# Design review: a minibinder against RsfS

The target was ribosomal silencing factor RsfS from Gammaproteobacteria.

Target sequence: MQSKTLREFIIDKLDDLKGDAIVAIDVQGKSDITDCMILCTGTSTRHVSALADNLIQESRLAGIRALGTEGQKLSDWVVIDFGEVIVHVMQEESRRVYELEALWSE

Starting binder sequence: MSPKERKEIVRKRREKLAKEVERELGKEIAEELAEDARAVKRDAKNPVLILYRALFISADSDLEELDRMEAEEAAQ

The two are predicted to dock like this:
Amino acid sequence: MQSKTLREFIIDKLDDLKGDAIVAIDVQGKSDITDCMILCTGTSTRHVSALADNLIQESRLAGIRALGTEGQKLSDWVVIDFGEVIVHVMQEESRRVYELEALWSE
Amino acid sequence: MSPKERKEIVRKRREKLAKEVERELGKEIAEELAEDARAVKRDAKNPVLILYRALFISADSDLEELDRMEAEEAAQ
């Protein structure tokens, strides 16, 4: 699956469970480890966990297997690494505190 | 894809991650993360460190799982 199609798939699955403030950031030329970072806000740690779990399960059913995941125990910031796309599902407080999208917006 | 092939993909990407961290956060931090990312404290004041730490831990967890899959294949 192409990175553009993967990005669209991921956004659709996050939107299905009402992920908030979904942003895709093109990091080509800024990072060598991925092409795109997708950020999504969950309203609670349970919502973050549900978003991450659904994405992982739906991607597996679609034949897309994540390279790795981290943060599911605490679920304040879950990282799902698909290689060409890295997904960040964050609780609102964590998203505000860390301001990750500002790091690559410039 | 076999566990051995997936491990090689993860290892090569981990090398790229280490070089990127060296560029962004310095050699000492990159070496600390490469050696034992879980031992590096999550620093709430440094979001770049938090991000790269999470990516290293993710890669290390994947390698550990792939090692387990290889062991199961060898036992069959």
């Amino acid at each position: 699956m192409q990175s553009k199609t993967l990005r669209e798939f991921i956004i659709d699955k996050l939107d299905d469970l009402k992920g908030d403030a979904i942003v895709a950031i093109d990091v080509q030329g800024k990072s060598d480890i991925t092409d795109c970072m997708i950020l999504c806000t969950g309203t609670s740690t349970r919502h973050v966990s549900a978003l991450a779990d659904n994405l992982i399960q739906e991607s597996r059913l679609a034949g897309i297997r994540a390279l790795g995941t981290e943060g599911q125990k605490l679920s304040d910031w879950v990282v799902i690494d698909f290689g060409e796309v890295i997904v960040h599902v964050m609780q609102e407080e964590s998203r505000r505190v860390y301001e990750l999208e500002a790091l690559w917006s410039e | 894809m076999s566990p051995k092939e997936r491990k090689e993909i993860v290892r090569k990407r981990r090398e790229k991650l280490a070089k990127e961290v060296e560029r962004e956060l310095g050699k000492e931090i990159a070496e600390e993360l490469a050696e034992d990312a879980r031992a590096v404290k999550r620093d709430a004041k440094n979001p770049v460190l938090i991000l790269y730490r999470a990516l290293f831990i993710s890669a290390d967890s994947d390698l550990e799982e792939l090692d387990r899959m290889e062991a199961e294949e060898a036992a069959q």

Nothing was measured at the bench, so every structure and every effect on binding described here is a computed prediction.

## 1. Candidate R13H

Under R13H, in the binder's first helix, predicted affinity for the target fell sharply. R13 had formed a salt bridge with target D81 and a hydrogen bond to the backbone of target I33. The histidine variant could not be placed reliably on the target. A shorter, mostly neutral side chain may have removed an anchor that this design depended on. The starting sequence remained the working design.

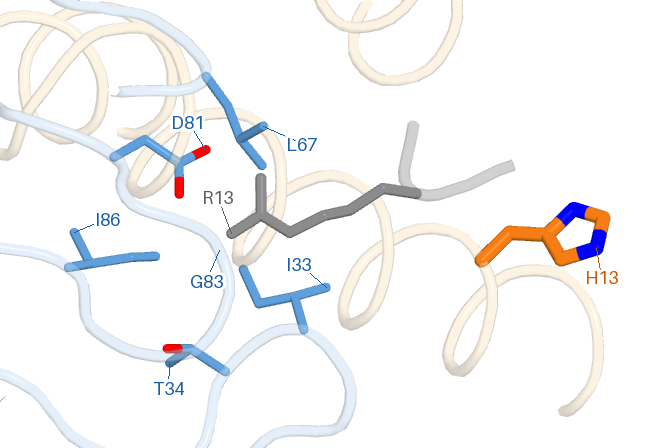
R13H laid onto the earlier design's pose, with the old side chain gray, the new one orange and target residues, including I33 and D81, blue. The close-ups each come from a single predicted structure, whose polar contacts are dashed; the text follows the consensus of the predictions, so the two can differ.

## 2. Candidate P47I

The predicted affinity conferred by P47I, in the binder's third helix, trailed that of the working design. P47 had rested against target Y98, and the variant gave no trustworthy arrangement of the complex. Proline's compact ring may have suited that contact or the local backbone better than a branched isoleucine. Proline was retained.

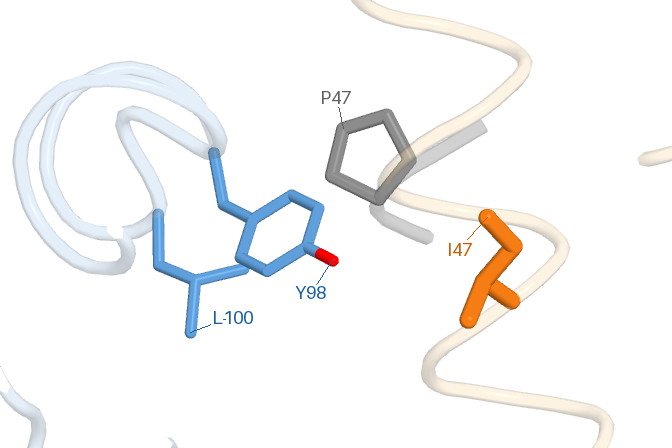
P47I laid onto the earlier design's pose, beside target Y98 and L100.

## 3. Candidate D62E

With D62E, in the third helix, the modelled complex seemed far more tightly bound. D62 had only leaned on target L67, whereas E62 kept that contact and formed a salt bridge with target R65. The extra methylene probably brought the carboxylate within reach of the arginine. Binder R13 also gained packing against target I33 and G83, while binder S58 lost its hydrogen bond to the backbone of target G68. D62E entered the working design.

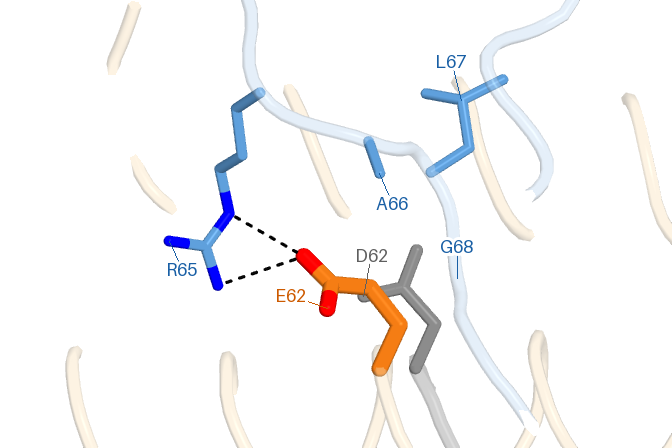
D62E beside target R65, A66, L67 and G68.

## 4. Candidate R13Y

R13Y was predicted to weaken binding greatly. In the working design, R13 hydrogen-bonded to the target backbone at I33 and G83, lay against target L67 and paired with target D81. No dependable binding geometry emerged for tyrosine. Its bulky, uncharged ring probably could not reproduce the arginine's polar contacts in that space. The mutation was dropped.

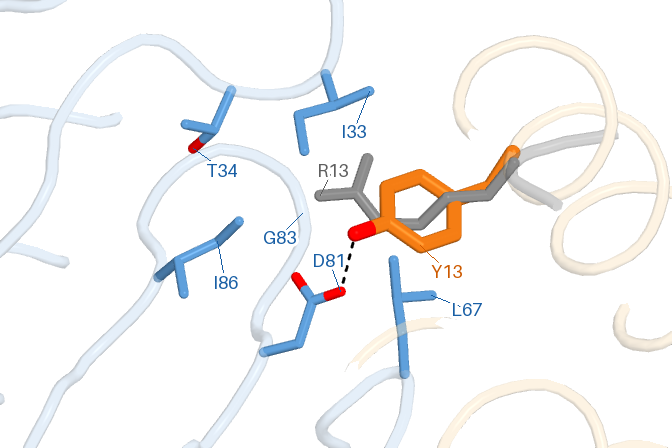
R13Y among target I33, L67, D81 and G83.

## 5. Candidate A54M

With A54M, in the third helix, affinity for the target was expected to increase. A54 had touched target E70 and V79, and methionine kept both while extending to target W77. A flexible, sulfur-containing side chain sits well against an aromatic ring, and it likely filled space that alanine had left empty. Binder R6 also gained a hydrogen bond to the backbone of target A66. A54M was carried forward with D62E.

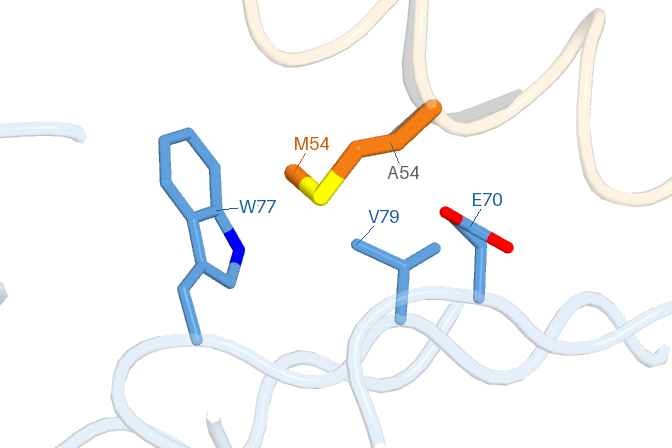
A54M beside target E70, W77 and V79.

## 6. Candidate I57K

Against the working design, I57K came out weaker in the prediction. I57, in the third helix, had packed against target E70. Lysine preserved that packing and added a salt bridge to the same glutamate, but binder L55 lost contact with target V79. The new ion pair may not have repaid the cost of desolvating and ordering a lysine. Isoleucine stayed.

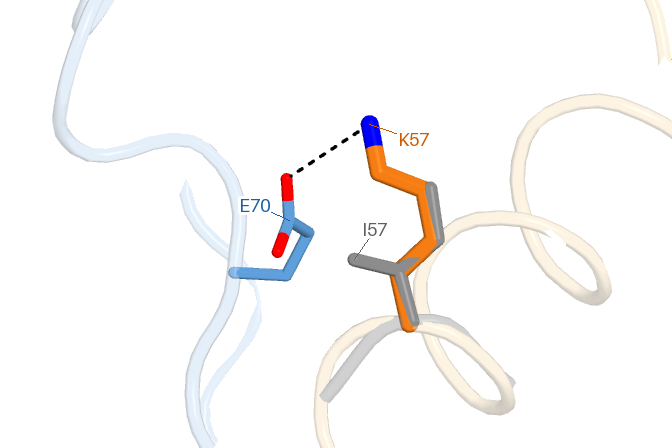
I57K next to target E70.

## 7. Candidate E62D

Under E62D, which restored the starting residue, computed affinity went down. The salt bridge with target R65 disappeared, and the aspartate only grazed target L67. Binder L51 and L55 also came away from target V79. This agreed with candidate 3 in suggesting that the acid at position 62 needed glutamate's length. E62 was kept.

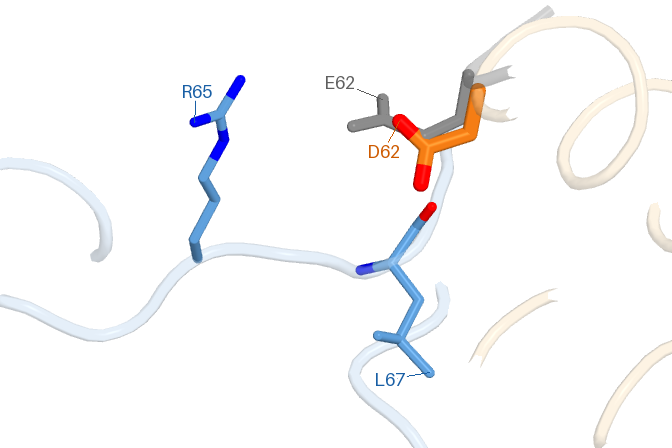
E62D with target R65 and L67.

## 8. Candidate S58T

With S58T, in the third helix, the predicted complex seemed more loosely bound. Threonine lay against target G68 and T69 as serine had, but binder L51 and L55 both lost their packing on target V79. The helix passed close to a target strand here, so the added methyl group may have nudged it out of position. The working design kept serine.

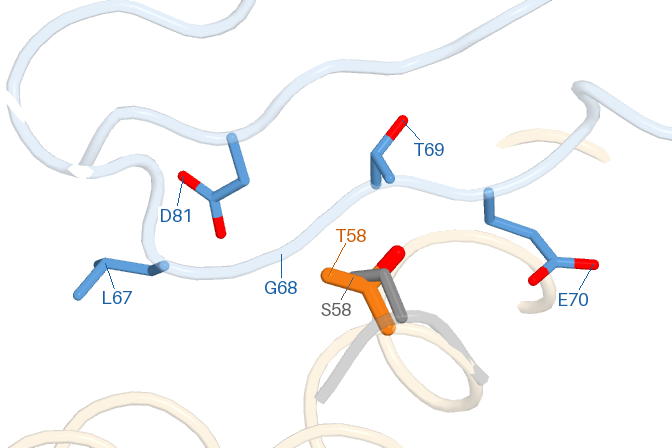
S58T against target G68, T69 and their neighbours.

## 9. Candidate M69E

The computed effect of M69E, late in the third helix, was to strengthen binding. Methionine had made only glancing contact with target R65, while glutamate formed a salt bridge with it. Binder E62 also regained its packing on target L67. Further negative charge apparently suited this arginine better than a nonpolar neighbour did. M69E joined D62E and A54M in the working design.

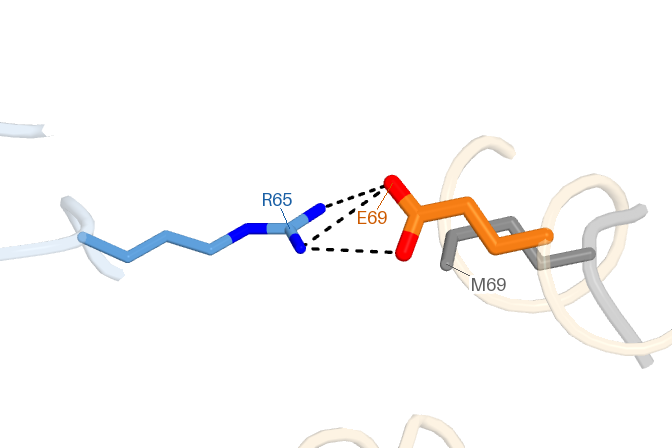
M69E next to target R65.

## 10. Candidate E69D

With E69D, affinity was expected to decrease. The salt bridge to target R65 was lost, and aspartate found no lasting contact in its place. Because the charge was unchanged, the likely cause was insufficient reach, as at binder position 62. Glutamate was retained.

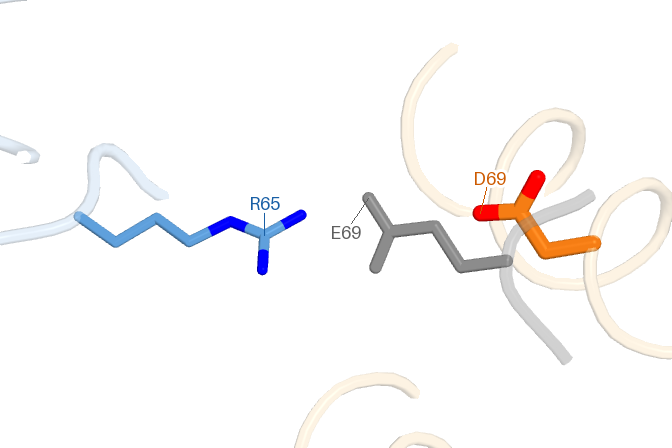
E69D shown with target R65.

## 11. Candidate L55F

Compared with the working design, L55F was predicted to bind far more weakly. L55, in the third helix, had sat against target V79, D81 and I86. Phenylalanine kept V79 and I86, left D81 and reached target I33, M37 and H88. Meanwhile, binder E20 lost its contact with target I33, and binder L51 lost target H88. The ring may have been too large for the site, making its contacts by displacing those of other residues. Leucine stayed.

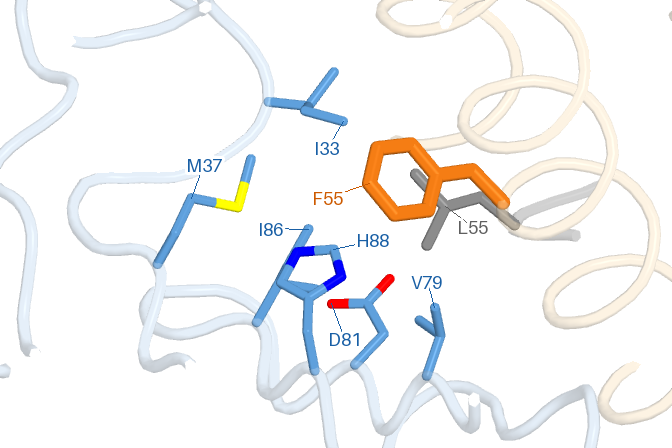
L55F among target I33, M37, V79, D81, I86 and H88.

## 12. Candidate E24D

Under E24D, in the first helix, predicted affinity held steady. E24 had only brushed target K30, and aspartate made no persistent contact. Next to it, binder R23 exchanged its salt bridge with target D32 for a hydrogen bond to the backbone of target K30. This edge of the interface seemed tolerant of rearrangement. The mutation was not adopted.

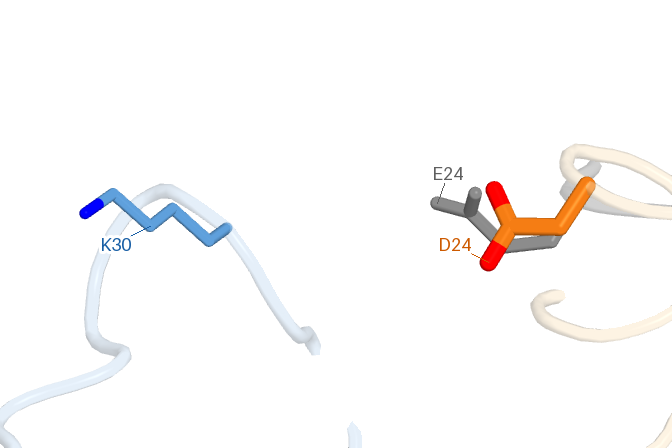
E24D shown with target K30.

## 13. Candidate K16E

The modelled affinity conferred by K16E roughly equalled that of the working design. K16, in the first helix, had been in marginal contact with target D32 and I33, and glutamate merely skimmed I33. Reversing a charge near an aspartate can be costly, but this side chain was probably too loosely engaged to matter. K16 remained.

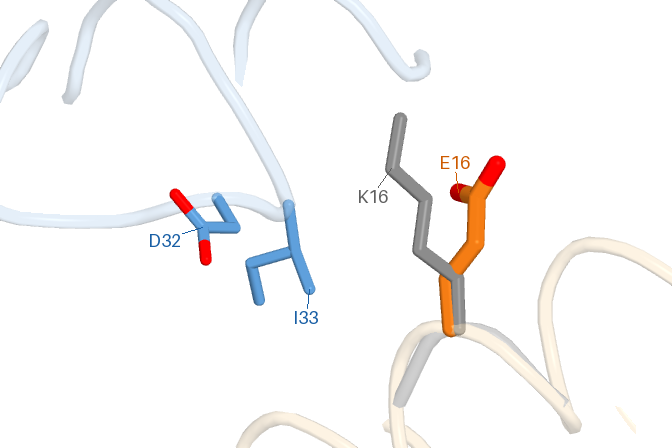
K16E near target D32 and I33.

## 14. Candidate R23N

With R23N, in the first helix, the computed complex seemed about as tightly bound. R23 had packed against target D32 and formed a salt bridge with it, whereas asparagine held no stable target contact. Elsewhere, binder R42 gained a hydrogen bond to target Y98. Either the peripheral salt bridge was worth little or the new bond offset its loss. The working design was unchanged.

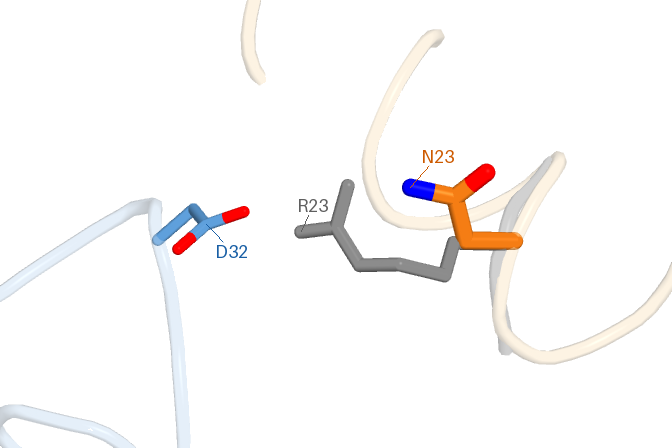
R23N shown with target D32.

## 15. Candidate A59F

A59F, in the third helix, was predicted to weaken binding. Alanine had scarcely reached target L67, and phenylalanine made only faint contact with target I33 and D81. Binder R13 lost its packing on target I33 and L67, and binder E20 also came off I33. The rigid ring plausibly crowded the first helix's contacts without supplying good ones of its own. Alanine was kept.

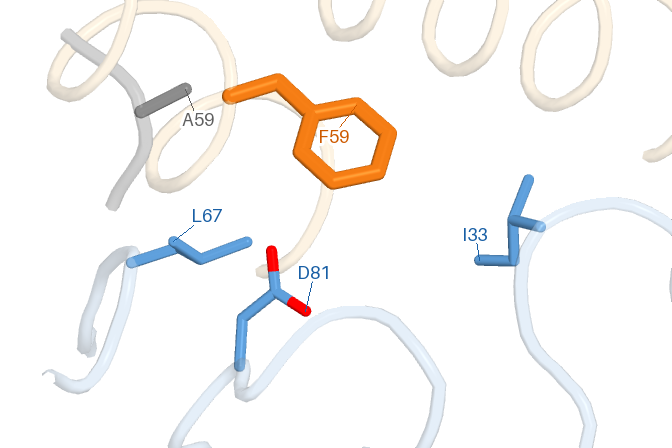
A59F near target I33, L67 and D81.

## 16. Candidate R23K

With R23K, affinity was expected to stay about where it was. Lysine maintained the salt bridge with target D32 but not the packing, and binder E20 lost its hydrogen bonds to target S31 and the D32 backbone. Together with R23N, this suggested that polar contacts at this end of the target loop contributed little. R23 stayed in place.

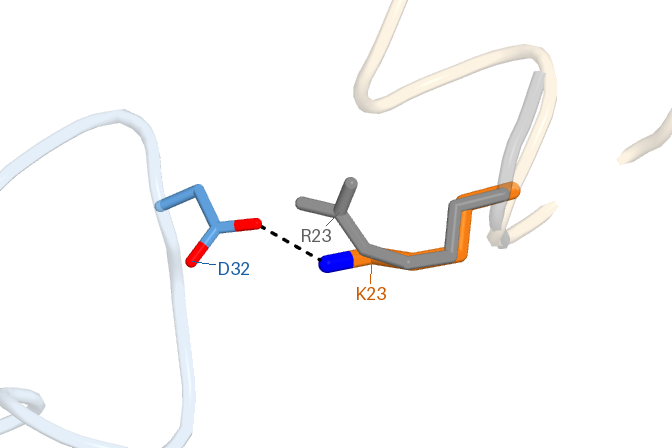
R23K next to target D32.

## 17. Candidate A59M

Set against the working design, A59M was roughly equivalent in predicted binding. Methionine lightly touched target L67, as alanine had, and also grazed target D81. Binder R13 lost contact with target L67, and binder L55 with target V79 and D81. Unlike phenylalanine, methionine left the packing on target I33 intact, perhaps because it could bend aside. It was not carried forward.

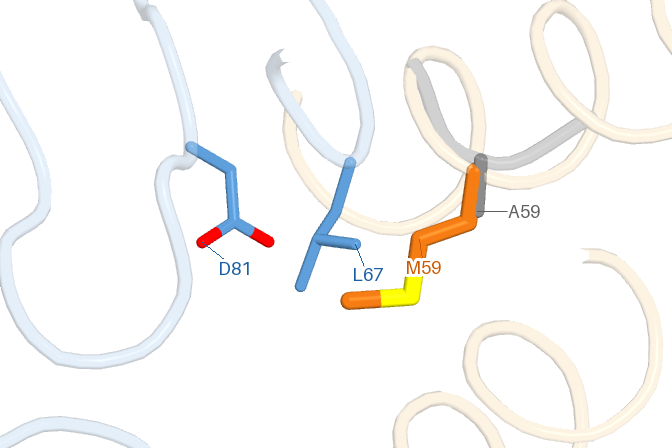
A59M near target L67 and D81.

## 18. Candidate R13H

Under R13H, now made alongside A54M, D62E and M69E, predicted affinity went up. Arginine's salt bridge with target D81 and its hydrogen bonds to the target backbone at I33 and G83 were lost. Histidine instead hydrogen-bonded to D81 and packed against target I33, L67 and D81, while binder V10 gained contact with L67.

The same mutation had fared far worse in candidate 1. The improved third helix may now have held the binder in place well enough for a compact ring to settle here, although no variant showed which earlier mutation made the difference. R13H was adopted.

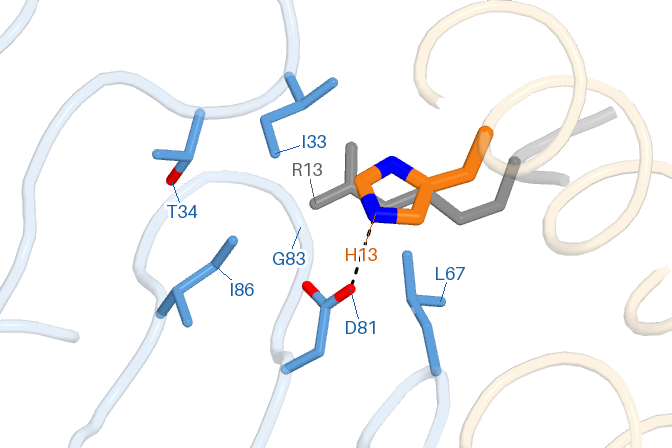
R13H among target I33, L67, D81 and G83.

## The resulting design

Candidate 18 was the best design overall, carrying R13H, A54M, D62E and M69E. It was predicted to bind far better than the starting sequence, and its interface was modelled with confidence.

Final binder sequence: MSPKERKEIVRKHREKLAKEVERELGKEIAEELAEDARAVKRDAKNPVLILYRMLFISADSELEELDREEAEEAAQ

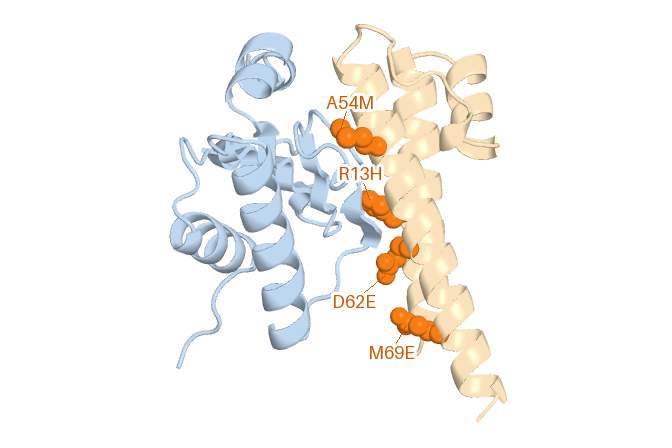
The whole final complex, with the target pale blue, the binder pale orange and the side chains that differ from the start as orange spheres.

## What the predictions favored for RsfS

The predictions favored a largely nonpolar face on the binder's third helix. Binder P47, V48, I50 and L51 covered target W77, Y98, L103 and W104, though only P47 among these was varied. Methionine was preferred to alanine at binder position 54, where it reached target W77. Leucine at 55, isoleucine at 57 and a small serine at 58 each did better than the alternative tried.

Target R65 was best served by long acidic side chains, with glutamate outperforming aspartate at both binder positions 62 and 69. Binder position 13 favored a side chain able to hydrogen-bond or pair with target D81 beside the I33 loop. Arginine filled that role at first, and histidine was preferred only in the design with the improved third helix, so a rejected mutation can merit another try after the interface changes. Binder positions 16, 23 and 24 tolerated the substitutions made.

The changes to avoid, on these predictions, were phenylalanine at binder positions 55 and 59, tyrosine at 13, isoleucine at 47, threonine at 58, lysine at 57 and shortened acids facing target R65. An added salt bridge or a broader contact did not ensure better predicted binding, and each had to be weighed against the packing it disturbed.